The target is a response regulator transcription factor from Streptomyces.

Target sequence: MSQPTPEAEGEATAAPRPLTPRQRALLLLVAAGGTNASIGRALGIQPATVAGRLGLIYDWLGVPDRASALAFAIYRGEITPADLGRIYGDR

Starting binder: SEEEREEARRLRREYLRLFERAIERYRREAERTGSRRAERKFRLYSRLREAMIRYADGESLALLLLGIYRMGLSSEEEVAVYLLAFLRVINAR

Co-folded model of the target and the binder:
Amino acid sequence: MSQPTPEAEGEATAAPRPLTPRQRALLLLVAAGGTNASIGRALGIQPATVAGRLGLIYDWLGVPDRASALAFAIYRGEITPADLGRIYGDR
Amino acid sequence: SEEEREEARRLRREYLRLFERAIERYRREAERTGSRRAERKFRLYSRLREAMIRYADGESLALLLLGIYRMGLSSEEEVAVYLLAFLRVINAR
Repeated sequence: MSQPTPEAEGEATAAPRPLTPRQRALLLLVAAGGTNASIGRALGIQPATVAGRLGLIYDWLGVPDRASALAFAIYRGEITPADLGRIYGDR
Repeated sequence: SEEEREEARRLRREYLRLFERAIERYRREAERTGSRRAERKFRLYSRLREAMIRYADGESLALLLLGIYRMGLSSEEEVAVYLLAFLRVINAR
């Protein structure tokens, strides 16, 4: 169950807020090496829309870029070894 | 926090040693046997070691290493999965 209710509150020192399933899916595409263009093609949206959605994720997480967003999501447990194992696990 | 940054620096040293041992192991295996798998592993862990050195001052690497540690991951294969994801993200711009 995604629960966005806490996302709007006391963010400076608040407990970790979960990414929405849509935001998490977007970060997984980034972790797979997706560019804004390739992600846009996969999702049927323009690259500028992808960039905008990623920017909202960065603001939400308090990080400046996509590498920091990935690292922070991993640090918070939002992206797991199983998620990355599916991307890289047959190598 | 400064405590987290200090812990991340400690973890980076530990993971560097982990990869250095893996690199040496696969180098010897590749030289002894001609194994293509061992050669690929040698190259992989060499790239990952260089990435940890290149990005040592970055907050994103520090967060990544803290996350790896928090999940209890310790094998070179487990750590490598996360560093590969990190490198792909950096290279994708």

All structures and binding effects here are predictions from computer-built interfaces, not measurements.

After V81N and V89A in the binder's fourth helix, the predicted affinity is much higher. The starting binder has no reliable placement, but this mutant settles with N81 against target Y88 and A89 against target R66 and A67. The smaller alanine may let the helix sit closer, though the two effects can't be separated. Both are kept, making this the incumbent, the design to beat.

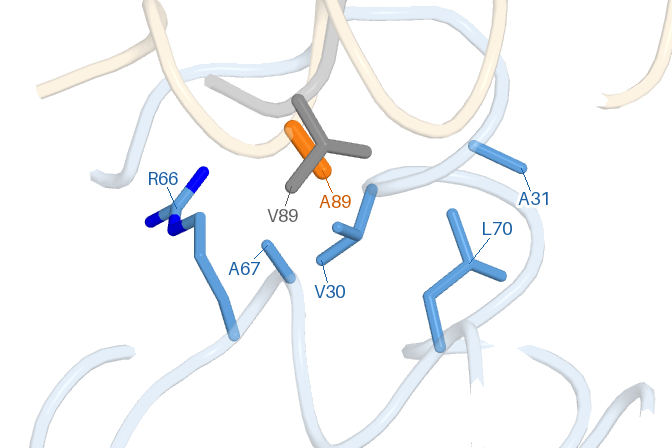
V89A near target V30, A31, R66, A67 and L70, with the old side chain gray, the new one orange and target residues blue. These views use one predicted model apiece and draw its polar contacts as dashes; the description keeps to bonds found in a majority of the models.

The R70F, M71R, R88K mutant's modelled grip is much looser than before, and its placement becomes uncertain. In the incumbent, R70 lies against target Y75 and hydrogen-bonds to its backbone, M71 touches target P81, and R88 hydrogen-bonds to the backbone of target A32. Putting a charge in place of the nonpolar methionine could be costly, but any of the three may contribute.

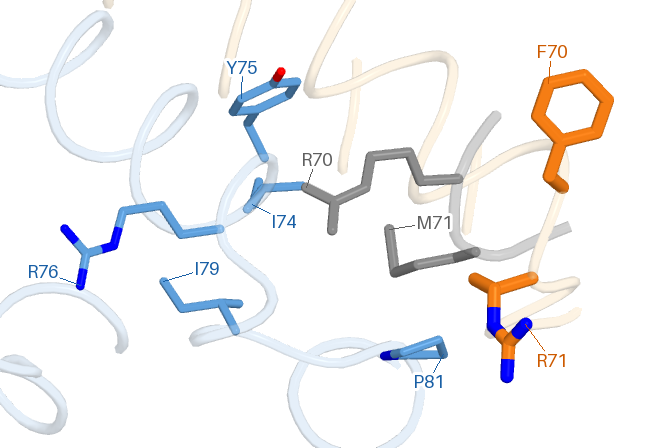
M71R and R70F laid onto the earlier pose, with target I74, Y75, R76, I79 and P81.

Introduced into the incumbent, L84S produces a loss in predicted binding. Binder position 84 touches target Y88 with either side chain. Serine is small and polar, so it probably buries less of the aromatic ring than leucine does. The leucine stays.

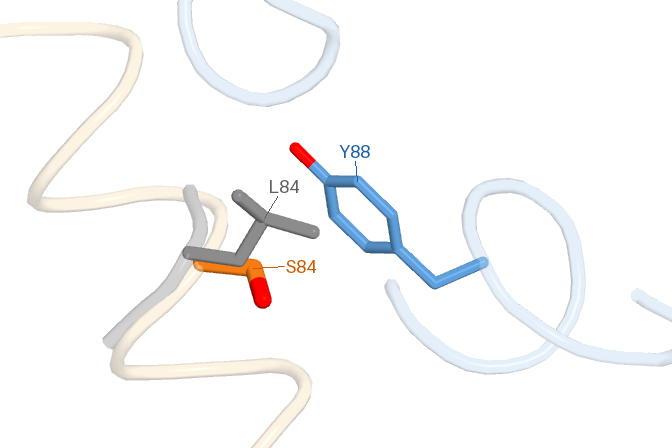
L84S beside target Y88.

For the binder carrying E4Q, L66P and R93Y, the computed association is strongly disfavored relative to the incumbent. Binder residue 4 loses its hydrogen bond to target Y75, P66 only grazes that tyrosine where leucine rested against it, and residue 93 loses a backbone hydrogen bond to target N36. Binder S60 and A92 also let go, and new contacts from binder N81 and Y82 don't compensate. Proline could well distort the third helix, though it isn't tested alone.

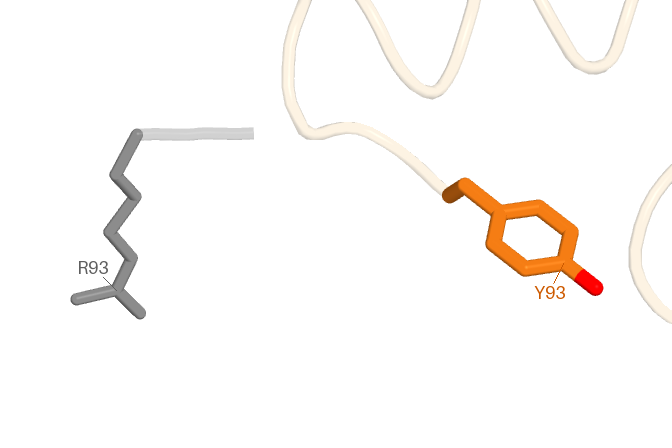
R93Y with the old binder laid onto the new pose, and no target residue near enough to draw.

After L66Y, R70E and N81A, the expected affinity is much lower, and no dependable binding mode emerges. Binder L66 and R70 both lean on target Y75, while N81 meets target Y88. Disturbing both tyrosine patches at once may be too much, but the blame can't be divided.

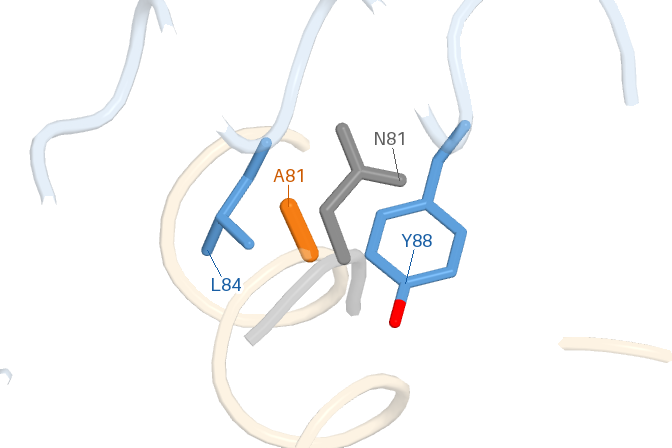
N81A with target L84 and Y88.

The S60A, Y82F, I90V mutant's predicted grip is tighter than before. Binder A60 still touches target S68, and V90 still touches target A67. F82 gives up the tyrosine's hydrogen bond to the backbone of target T80 and nestles among target I74, T80, P81 and L84. Binder R93 also loses its bond to target N36, so those bonds look dispensable. Phenylalanine plausibly suits this mostly nonpolar patch, though the gain belongs to the set. All three carry forward.

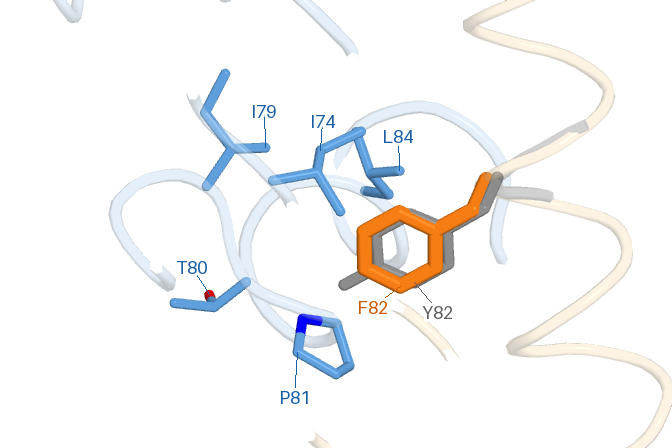
Y82F among target I74, I79, T80, P81 and L84.

Added to the new incumbent, A89Y and A92S produce a large loss in modelled binding, leaving no credible docked arrangement. Binder A89 had sat against target A67, and A92 against target T35. An alanine facing an alanine suggests a close approach with little room for a tyrosine ring, although the serine may also matter.

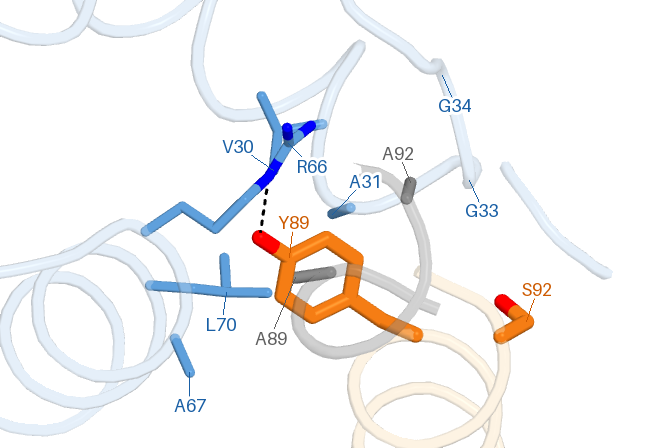
A89Y and A92S near target V30, A31, G33, G34, R66, A67 and L70.

With E6R and A8V, the predicted association is on par with the incumbent. Neither first-helix position holds a lasting contact with the target, before or after. The hydrogen bond from binder E4 to target Y75 disappears without apparent cost. Neither substitution is kept.

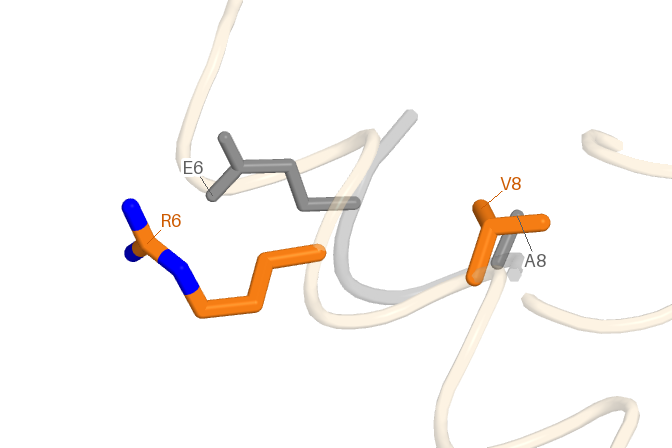
E6R and A8V, with no target residue close enough to show.

After L63I, the computed affinity is about the same. Isoleucine covers target A71, F72 and Y75 just as leucine does, so either hydrophobic shape seems to serve. Binder L64 picks up target A71, and the bond from binder E4 to target Y75 again drops out. The incumbent stands.

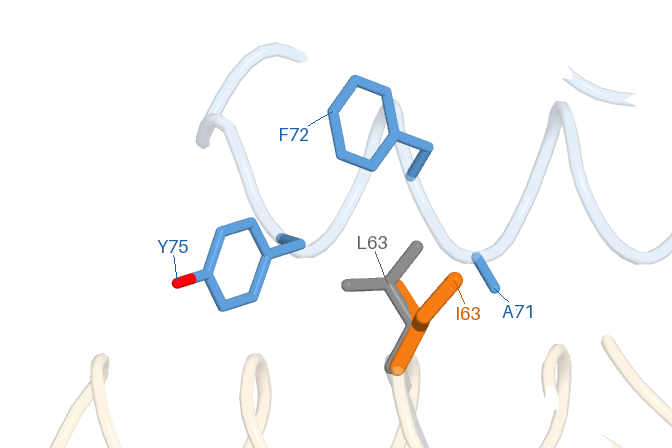
L63I against target A71, F72 and Y75.

The E39R mutant's expected grip is no tighter or looser than before. This second-helix position doesn't engage the target with either residue, which likely explains why reversing its charge does so little. It isn't adopted.

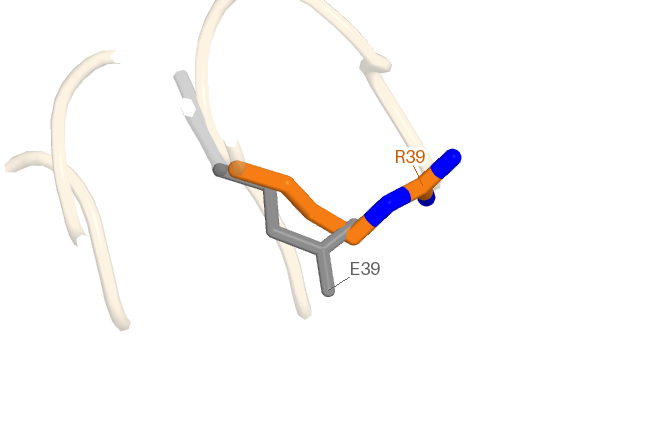
E39R, with no target residue within drawing range.

Placed in the incumbent, L73F produces a loss in predicted binding. Binder L73, in the loop between the third and fourth helices, rests on target P81, and phenylalanine fails to hold that contact. Presumably the larger, flatter side chain can't fit the same spot, so leucine is retained.

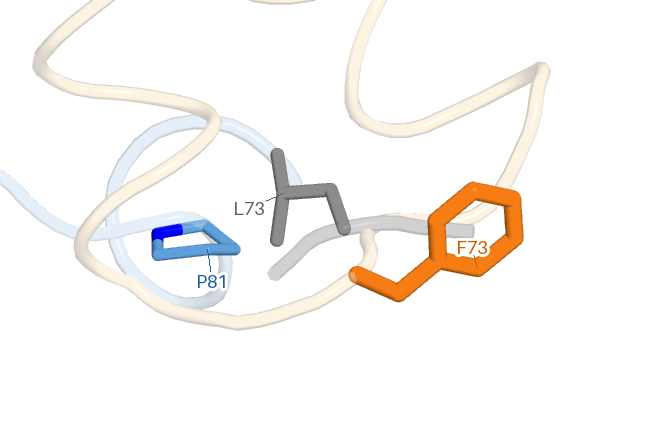
L73F next to target P81.

For the binder carrying L63I and R88E, the modelled association is strongly disfavored, with no trustworthy placement. L63I alone was neutral, which points to R88E. The binder's arginine hydrogen-bonds to the backbone of target A32 and lies along target G33 and Y88. Glutamate can't donate that bond, and its negative charge may be unwelcome beside backbone carbonyl oxygens.

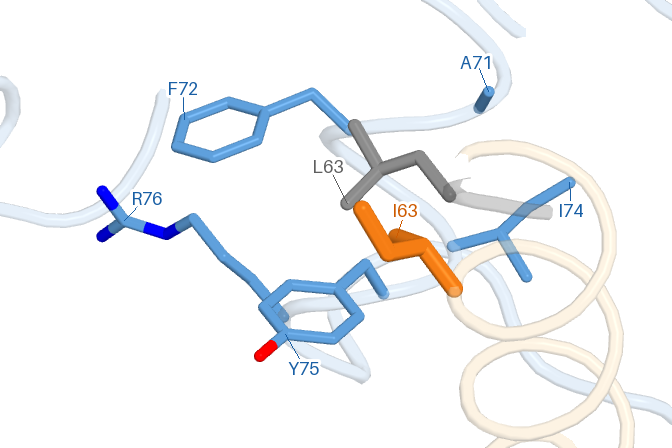
L63I laid onto the earlier pose, with target A71, F72, I74, Y75 and R76.

After V79I, the predicted affinity is higher. Neither side chain at this fourth-helix position makes persistent contact with the target, so the contacts don't explain the gain. The extra carbon might improve the binder's own packing, but that is a guess. I79 joins the incumbent.

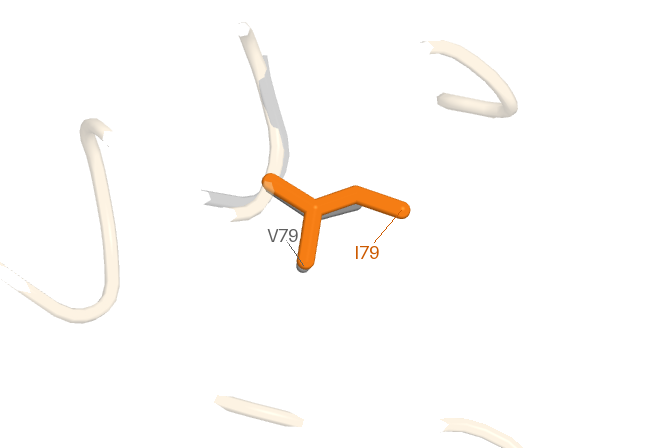
V79I, with no target residue near enough to appear.

The L64I, R93Q mutant's computed grip is about as tight as before. Binder I64 keeps target I74 and adds target A71, while residue 93 only brushes the target either way, near T35 and R66. Elsewhere binder E78 reaches target P81, but binder A60 leaves target S68 and M71 leaves target I74. These shifts may simply cancel, and the pair is dropped.

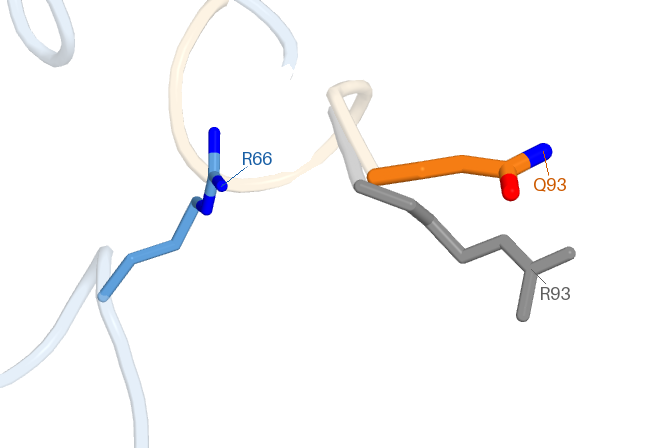
R93Q near target R66.

Together, G67F, A85Y and V90F produce a large loss in expected binding, and the binder no longer finds a convincing position. In the incumbent, G67 skims target I74 and Y75, A85 fits against target A31 and L84, and V90 meets target A67. Each becomes a bulky aromatic, so crowding is the likely problem, though it can't be pinned on one site.

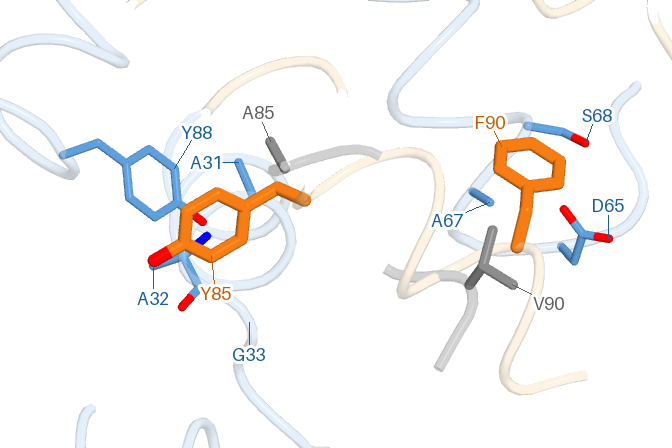
A85Y and V90F laid onto the earlier pose, with target A31, A32, G33, D65, A67, S68 and Y88.

With R70E, N81W and R88A, the predicted association is on par with the incumbent. Binder residue 70 loses its hold on target Y75, hydrogen bonds included, and A88 loses the bond to target A32 and only grazes that region. Meanwhile binder W81 keeps target L84 and Y88 and extends over target G85 and G89. Glycines leave room for a broad ring, so tryptophan may be making up for the losses. The mutant isn't kept, but it suggests neither arginine is indispensable.

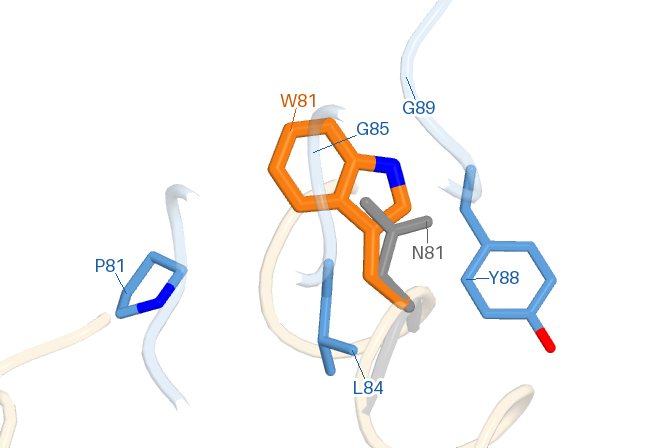
N81W with target P81, L84, G85, Y88 and G89.

After V90M, the modelled affinity is essentially unchanged. Methionine touches target A67 as valine does, so this position seems to accept a longer, flexible nonpolar chain. Binder R88 also comes close to target R91, a like-charge pairing, with no evident net cost. Valine stays.

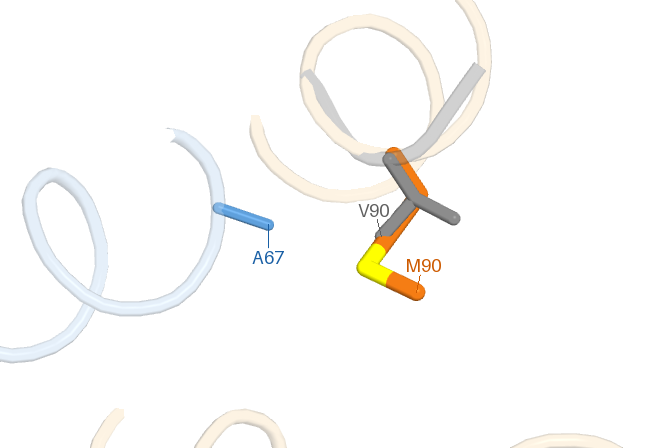
V90M beside target A67.

The G67N, A89E mutant's predicted grip is much looser than before, with no well-defined complex. Binder G67 had passed close to target I74 and Y75, and A89 had rested on target A67. Both become larger and polar beside largely nonpolar surfaces. Even with target R66 nearby as a possible partner for glutamate, the pair fares badly, perhaps for lack of space at either site.

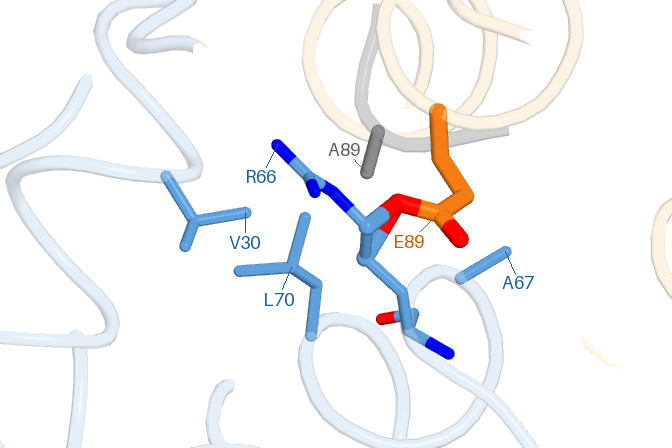
A89E near target V30, R66, A67 and L70.

The best design overall carries S60A, V79I, V81N, Y82F, V89A and I90V. It has a confidently modelled interface and is predicted to bind far better than the starting binder.

Final binder: SEEEREEARRLRREYLRLFERAIERYRREAERTGSRRAERKFRLYSRLREAMIRYADGEALALLLLGIYRMGLSSEEEIANFLLAFLRAVNAR

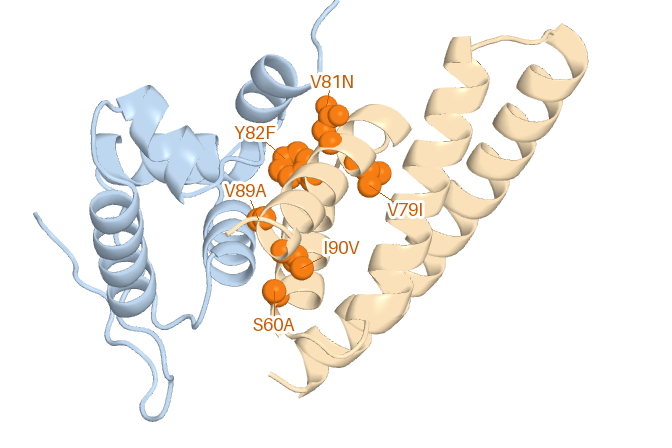
The final complex, with the target pale blue, the binder pale orange and side chains that differ from the start as orange spheres.

The predictions favor a largely nonpolar face built from the binder's third and fourth helices. On the third, leucine or isoleucine at 63 and 64, plus L66 and M71, cover target A71, F72, I74, Y75 and P81, with loop L73 also resting on P81. On the fourth, F82 sits among target I74, T80, P81 and L84, the binder's L84 covers target Y88, and F86 and a medium-sized nonpolar residue at 90 meet target A67. Binder 81 faces target L84 and Y88 and accommodates asparagine or, in one combination, tryptophan. Isoleucine is favored over valine at binder 79 despite making no direct contact.

Where the two proteins come closest, small binder residues appear to suit best: G67, A85 and A89, although the evidence comes only from combined substitutions. Binder R70 and R88 supply hydrogen bonds to target Y75 and A32, and are sensible to keep unless other contacts replace them. The predictions argue against bulk or charge at the small positions, serine at binder 84, phenylalanine at 73, glutamate at 88 and, less certainly, proline at 66 or arginine at 71. The substitutions tried at binder 6, 8 and 39, away from the interface, make little predicted difference.